The target was an AP2 domain-containing protein from Hylemonella gracilis.

Target sequence: MNIHLENAFPVGKYLVSPLTRQTESGRYTAHVSIRSGRGQATHDRVLGFFPEFGTRESALQYAAVEGQRWLSQRHCNA

Starting antibody Fv, with VH and VL each numbered sequentially: VH: EVKLVESGGDLVKPGGSLKLSCAASGFTFSDYHMSWVRQTPDKRLEWVATILRDGSGSYYPDSVKGRFTISRDNAKNTLYLQIDSLKSEDTAIYFCARVEGSGYFDYWGQGTSVTVSS VL: DIVMTQSPATLSVTPGDRVSLSCRASQTISDNLHWYQQKSHESPRLLIKFADELESGIPSRFSGSGSGSDFTLSINSVEPEDVGVYYCQNRYSSSYTFGGGTKLEIK

Backbone model:
Amino acid sequence: MNIHLENAFPVGKYLVSPLTRQTESGRYTAHVSIRSGRGQATHDRVLGFFPEFGTRESALQYAAVEGQRWLSQRHCNA
Amino acid sequence: EVKLVESGGDLVKPGGSLKLSCAASGFTFSDYHMSWVRQTPDKRLEWVATILRDGSGSYYPDSVKGRFTISRDNAKNTLYLQIDSLKSEDTAIYFCARVEGSGYFDYWGQGTSVTVSS
Amino acid sequence: DIVMTQSPATLSVTPGDRVSLSCRASQTISDNLHWYQQKSHESPRLLIKFADELESGIPSRFSGSGSGSDFTLSINSVEPEDVGVYYCQNRYSSSYTFGGGTKLEIK
């Protein structure tokens, strides 16, 4: 599994980390890790998304946007 | 006050077609992926279709692929399910469901009943 | 596809009992397991998301636990209004899969 965490960014108290993996067909999956808490009291949640992409960059960009949207819909960052 | 109201269920013969509708209110419809989930007479739940919030992708299990078409009209806040080539195993209550986090259904409608009988 | 197996199929209890309902996934799914309650003549209602996160408005007598492939829904003191069918659910890739349900009934 080729997971890249280089584009992690904060949204309020959350750390949002887009993730991708190349499939056997050569396409790229889109996932996002959403980590809450700091130091020793952290929780990590991984959301997977429906689309697959032709490039790593488009998968990561999609995951970033969808991660932010998900946090926004929960009236986020509280 | 999220509301999802399905309609269009009916008694139909095998080989027939039917179009279900789901009217959404109380939330920004275009922000959410939407799904259809059916409940067969034995009370099992089966996912049958999902459409992305902007309509750019639709997904189905193999059991209905090619016969079911999910669509949405974001201007009318309405979700649709076109069901063609109906089979007896399509007999079920069809629920409209709002997708949260791409992984689960946080609001469900009351369902519309489809019966396929000779 | 992932198979979700629920047990027991039916659970008959007395009000006040502590009960546990089992859901097993055919492969590891981390905490991507969600629970629904369906009362007679109603639609399903989300109870618990991500194995242990209680949905807003759900009574605190409900709780969830587990990770990987084995998950449990617990009711620490069953009330008569808890009668219904409980389903677990996962999404993997582009598919949603439900367990077969556990019917909770009062003796």

All structures and binding outcomes described here were computed predictions, not measurements.

## VH G103T

The first swap, VH G103T in CDR-H3, was predicted to boost binding. Glycine had made no stable contact, whereas threonine just reached L47 on a target strand, perhaps starting to cover that hydrophobic side chain. Although VL R91 lost its hydrogen bond to the backbone of target F49, this variant became the incumbent, the best design so far.

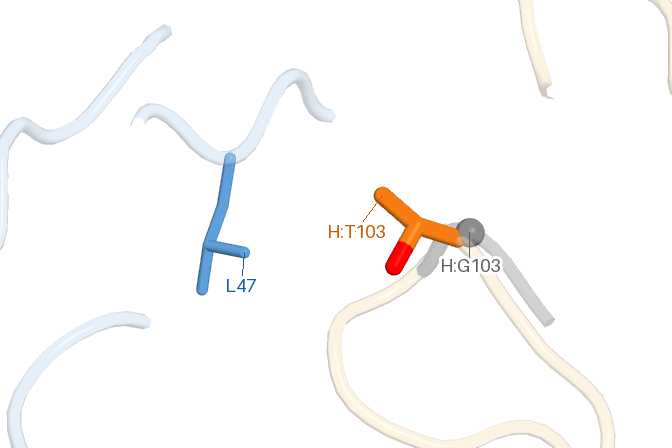
VH G103T beside target L47, with the old side chain in gray, the new one in orange and the target in blue. These views use one predicted model apiece and draw its polar contacts as dashes; a bond that most other predictions lack is treated as absent in the text.

## VL R91Y + Y96F

Together, VL R91Y + Y96F in CDR-L3 were predicted to diminish binding. R91 had hydrogen-bonded to the backbone of target G48 and lain against F49 and F50, while Y96 also met target F50. The variant could not be placed reliably on the target, and the two swaps' effects could not be separated.

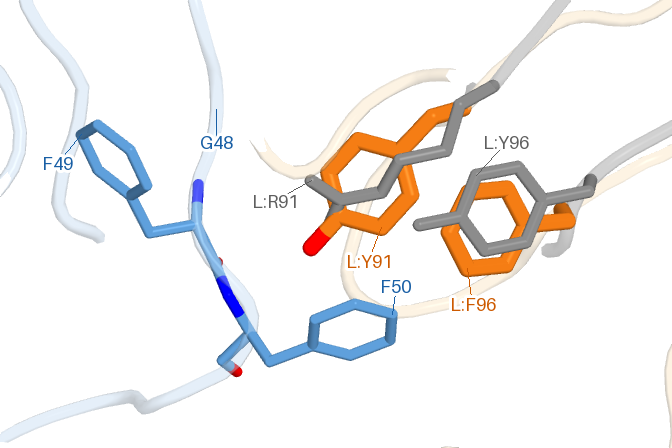
VL R91Y + Y96F with target G48, F49 and F50.

## VH R53M

Predicted binding diminished with VH R53M in CDR-H2. Arginine had formed a salt bridge with E66 on the target helix and rested against R69, despite their like charges. Methionine only grazed R69, and VH Y32 lost contact with target Q73. The salt bridge apparently outweighed any repulsion.

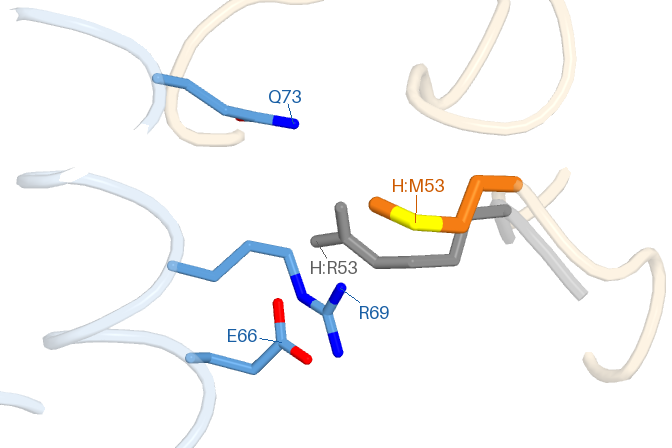
VH R53M with target E66, R69 and Q73.

## VH Y59P

VH Y59P, also in CDR-H2, was predicted to diminish binding. Tyrosine had packed against F50 in a target loop, and the proline variant gave no dependable pose. Proline removed the aromatic surface and may also have strained the backbone.

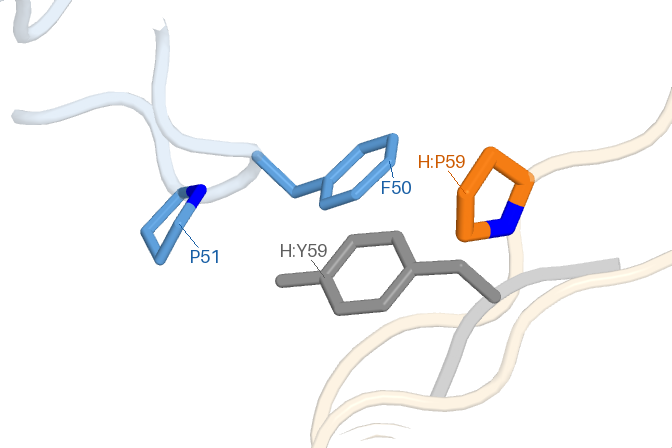
VH Y59P with target F50 and P51.

## VH Y104R

With VH Y104R in CDR-H3, predicted binding diminished sharply. Tyrosine had only brushed target W70 and R74, yet its replacement left the pose uncertain. A positive charge near R74 may have been unwelcome, or the ring may have supported its own loop.

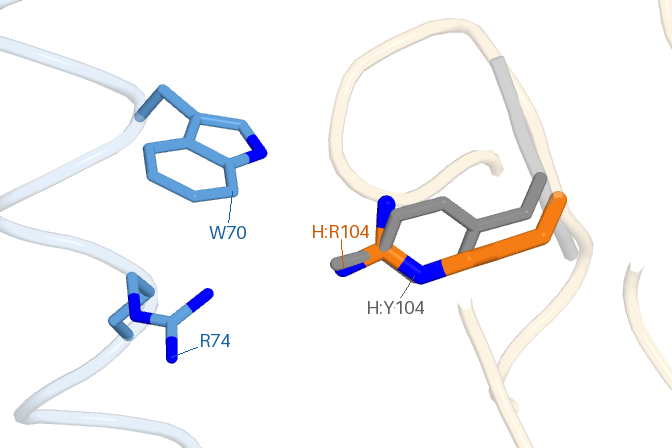
VH Y104R with target W70 and R74.

## VH V99G + VL S30D

The pair VH V99G + VL S30D, in CDR-H3 and CDR-L1, was predicted to boost binding and was carried forward. Neither position touched the target consistently, before or after. Elsewhere, VH L52 gained contact with target P51, and VH S102 shifted from target F49 to F50. The benefit was probably indirect and could not be assigned to either swap.

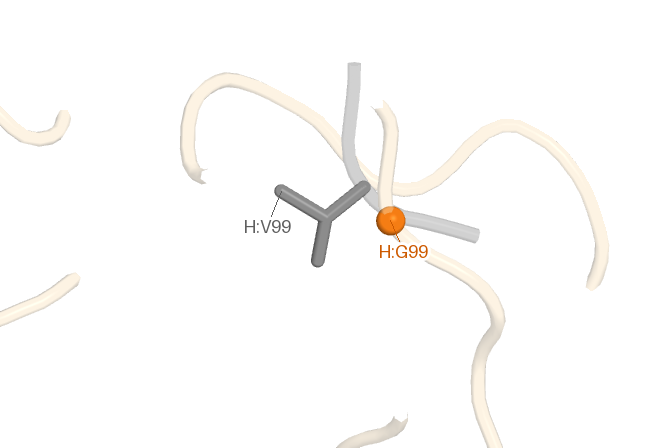
VH V99G, with no target residue near enough to be drawn.

## VL F50S

VL F50S in CDR-L2 was predicted to diminish binding. The phenyl ring had nestled against target R45, L47 and W70, spanning strand and helix. Serine merely skimmed R45, W70 and R74. VL D31 gained packing against target R45, but this apparently could not replace the ring's broad surface.

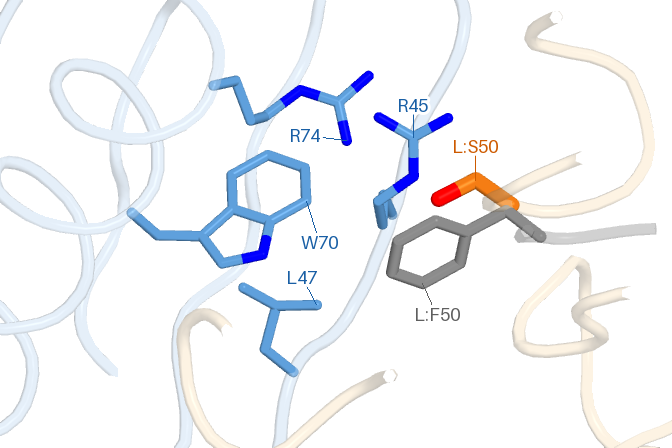
VL F50S with target R45, L47, W70 and R74.

## VH T103V

Predicted binding was essentially unchanged by VH T103V. Exchanging threonine's hydroxyl for a methyl turned a glancing contact with target L47 into fuller packing. Either small, branched side chain seemed to suit the site, and the incumbent kept threonine.

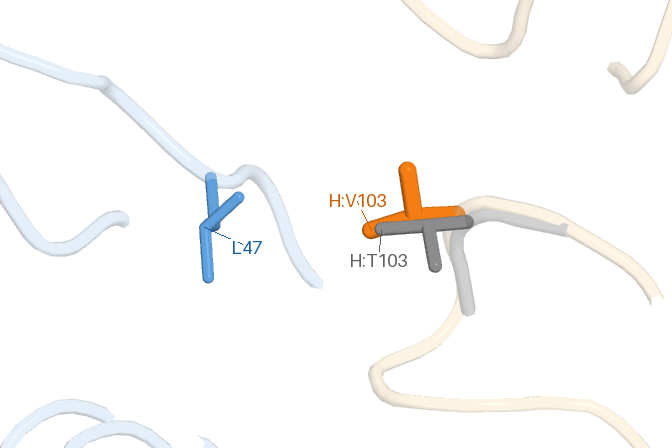
VH T103V with target L47.

## VL Y96D

VL Y96D left predicted binding about the same and was not adopted. Aspartate gave up tyrosine's contact with target F50, and VL R91 lost its bond to target G48. New contacts may have compensated: VH S102 met target F49, and VL Y92 packed against and hydrogen-bonded to target H31.

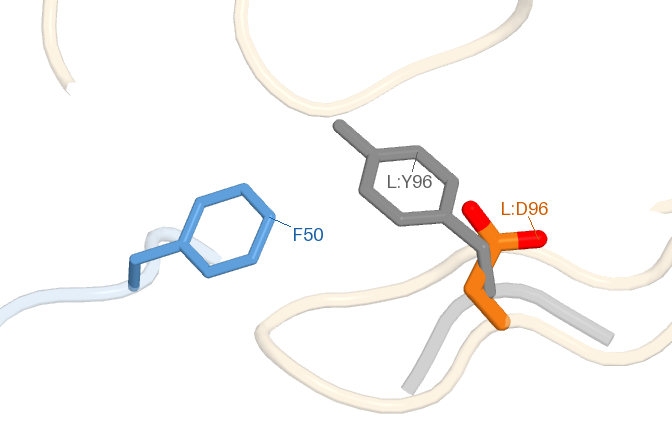
VL Y96D with target F50.

## VH H33K

The CDR-H1 swap VH H33K was predicted to diminish binding. Histidine had lightly touched target Y62 and E66. Lysine formed no salt bridge with E66 and lay against target F50 instead, while VH S102 lost contact with that ring. A charged side chain was probably a poor neighbor for it.

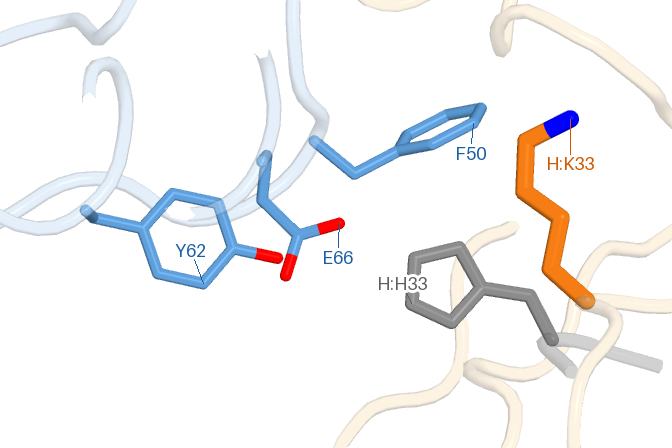
VH H33K with target F50, Y62 and E66.

## VL R91N

VL R91N was predicted to diminish binding greatly. Arginine had both hydrogen-bonded to the backbone of target G48 and packed against target F50. With asparagine, no trustworthy pose emerged. Though also a hydrogen-bond donor, it was probably too short to do both jobs.

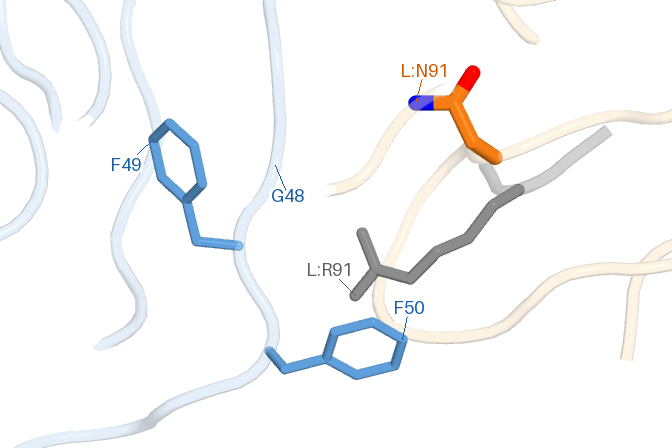
VL R91N with target G48, F49 and F50.

## VL D31R

A charge reversal in CDR-L1, VL D31R, was predicted to boost binding and gave the new incumbent. The salt bridge with target R45 disappeared, and arginine only grazed target H43 and D44. Meanwhile VH E100, S102 and T103 gained packing against target W70, F49 and L47, respectively, as VH L52 and S102 let go of target P51 and F50. Better seating of CDR-H3, perhaps with some attraction to D44, may have outweighed the lost bridge.

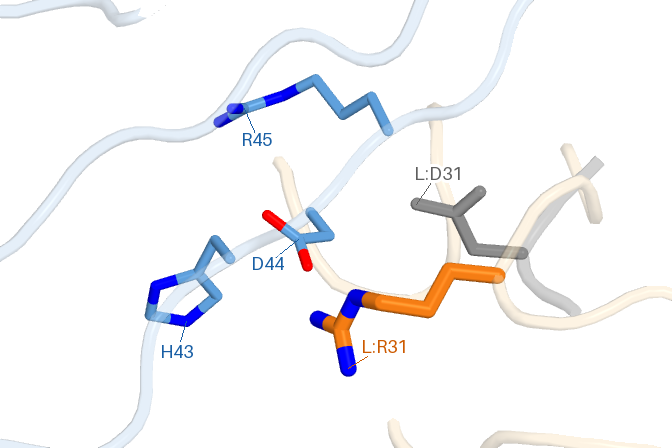
VL D31R with target H43, D44 and R45.

## VL R91L

Predicted binding diminished steeply with VL R91L. Leucine preserved the packing against target F50, and VH L52 regained target P51, but the hydrogen bond to the backbone of target G48 was gone. Taken with the asparagine variant, this suggested that the site needed both arginine's reach and its polar tip.

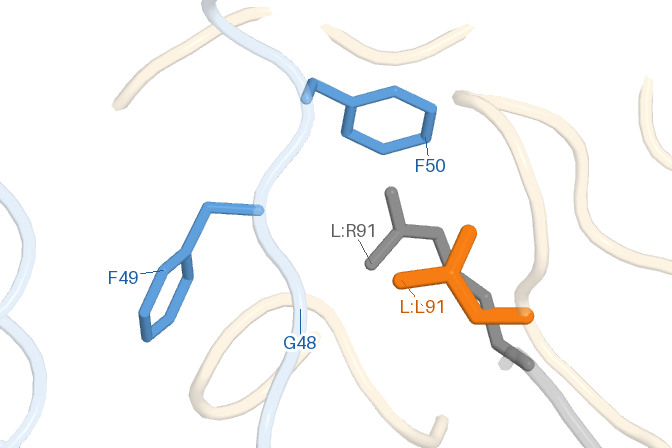
VL R91L with target G48, F49 and F50.

## VH R53Y

VH R53Y was predicted to diminish binding severely. Tyrosine still leaned on target R69, but E66 lost both the salt bridge and a hydrogen bond from VH H33. VH E100 also left target W70, among other shifts. As with methionine, a neutral side chain seemed unable to replace the charge pair.

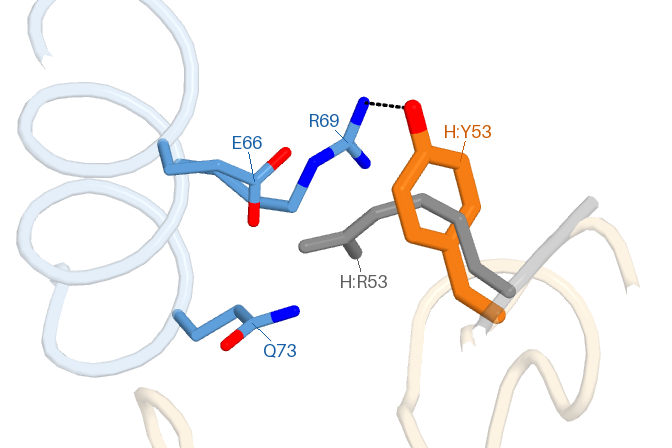
VH R53Y with target E66, R69 and Q73.

## VL Y96R

For VL Y96R, the prediction was diminished binding. Arginine retained tyrosine's contact with target F50, but VL R91 lost its hold on both target G48 and F50, and VH E100 left target W70. VH S102 picked up a bond to the G48 backbone. Since aspartate had been tolerated here, a second positive charge near R91 was a plausible cause.

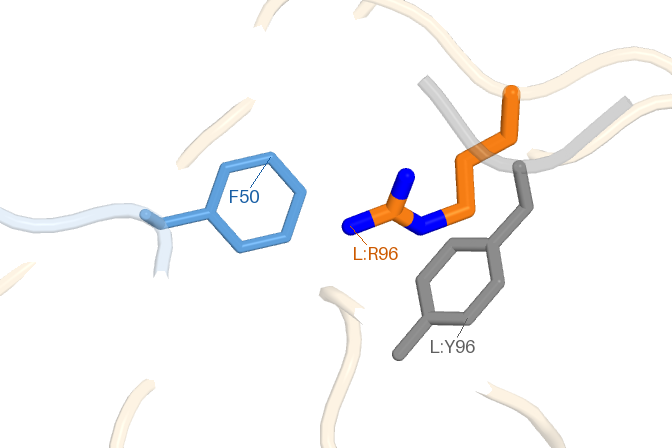
VL Y96R with target F50.

## VH T50I

VH T50I in CDR-H2 made little difference to predicted binding and was set aside. Isoleucine packed against target F50 as threonine had. VH L52 and S102 gained contacts with target P51 and F50, while VH E100 lost target W70. Threonine's hydroxyl appeared dispensable.

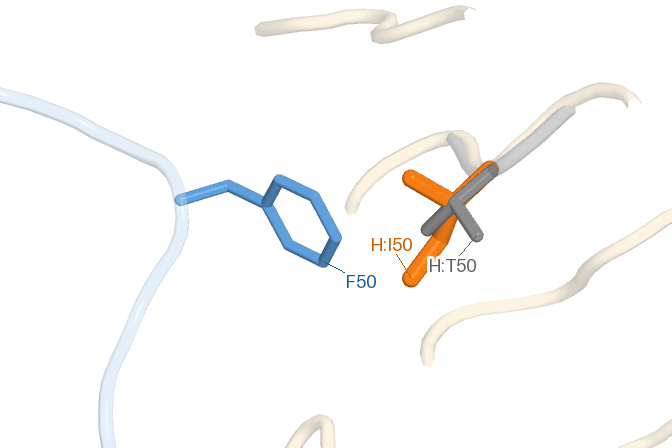
VH T50I with target F50.

## VH Y59W

Predicted binding held roughly level with VH Y59W. The larger ring covered target P51 as well as F50, and VH L52 and VL R91 added contacts with target P51 and F49. The extra contact brought no clear gain, so the incumbent kept tyrosine.

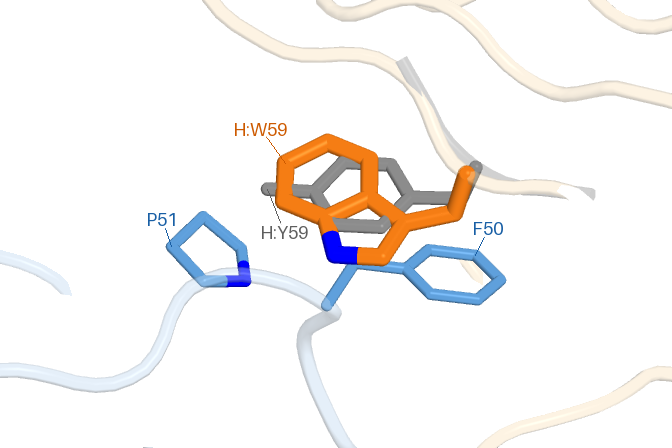
VH Y59W with target F50 and P51.

## VH T50R

VH T50R was predicted to diminish binding drastically. Arginine still touched target F50, and VH L52 and S102 gained the same contacts as in the isoleucine variant, so contacts alone did not explain the drop. Burying a long, charged side chain may have been costly.

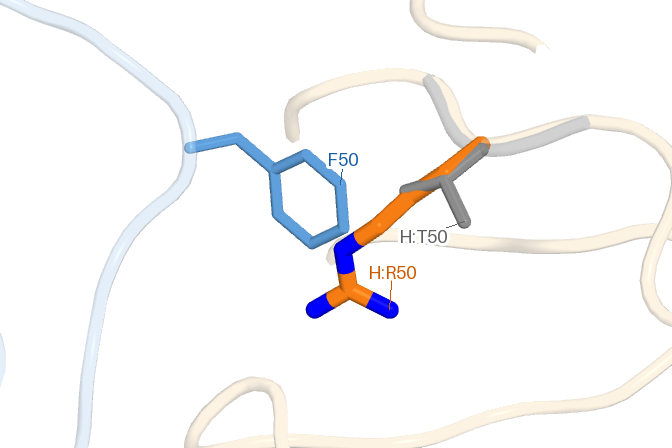
VH T50R with target F50.

## The resulting design

The best design carried VH V99G + G103T and VL S30D + D31R. It was predicted to bind far better than the starting Fv, with moderate confidence in the modelled interface.

Final sequence: VH: EVKLVESGGDLVKPGGSLKLSCAASGFTFSDYHMSWVRQTPDKRLEWVATILRDGSGSYYPDSVKGRFTISRDNAKNTLYLQIDSLKSEDTAIYFCARGEGSTYFDYWGQGTSVTVSS VL: DIVMTQSPATLSVTPGDRVSLSCRASQTIDRNLHWYQQKSHESPRLLIKFADELESGIPSRFSGSGSGSDFTLSINSVEPEDVGVYYCQNRYSSSYTFGGGTKLEIK

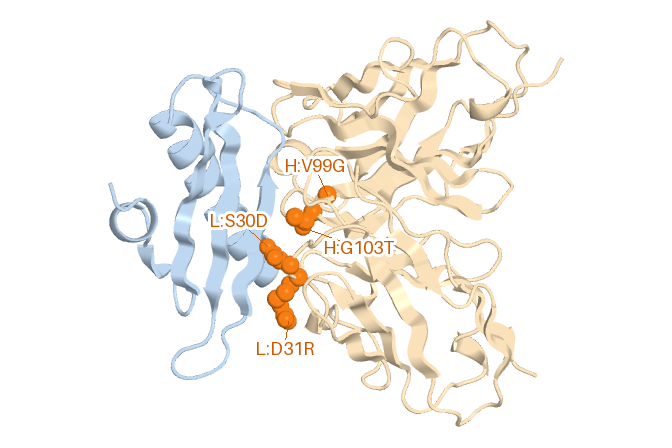
The final complex, with the target in pale blue, the binder in pale orange and the changed side chains as orange spheres.

The predictions favored surrounding target F50 with VH W47, T50 and Y59 and VL R91 and Y96. VH 50 accepted a compact neutral side chain, threonine or isoleucine, and VH 59 either tyrosine or tryptophan. VL 91 needed arginine, which also reached the backbone of target G48. Near target L47, they favored a small branched residue at VH 103 and an aromatic ring at VL 50, the latter also meeting target R45 and W70.

On the target helix, they favored arginine at VH 53 to pair with E66, and tyrosine at VH 104, which ended up hydrogen-bonded to W70. Untested salt bridges persisted from VH D31 to target R69 and from VL E53 to target R45 and R74. At VL 31, however, arginine was preferred to a salt-bridging aspartate.

The swaps to avoid were those that added positive charge around target F50, at VH 33, VH 50 or VL 96, or near target R74 at VH 104. Proline at VH 59, serine at VL 50 and neutral replacements for VH R53 or VL R91 were also disfavored.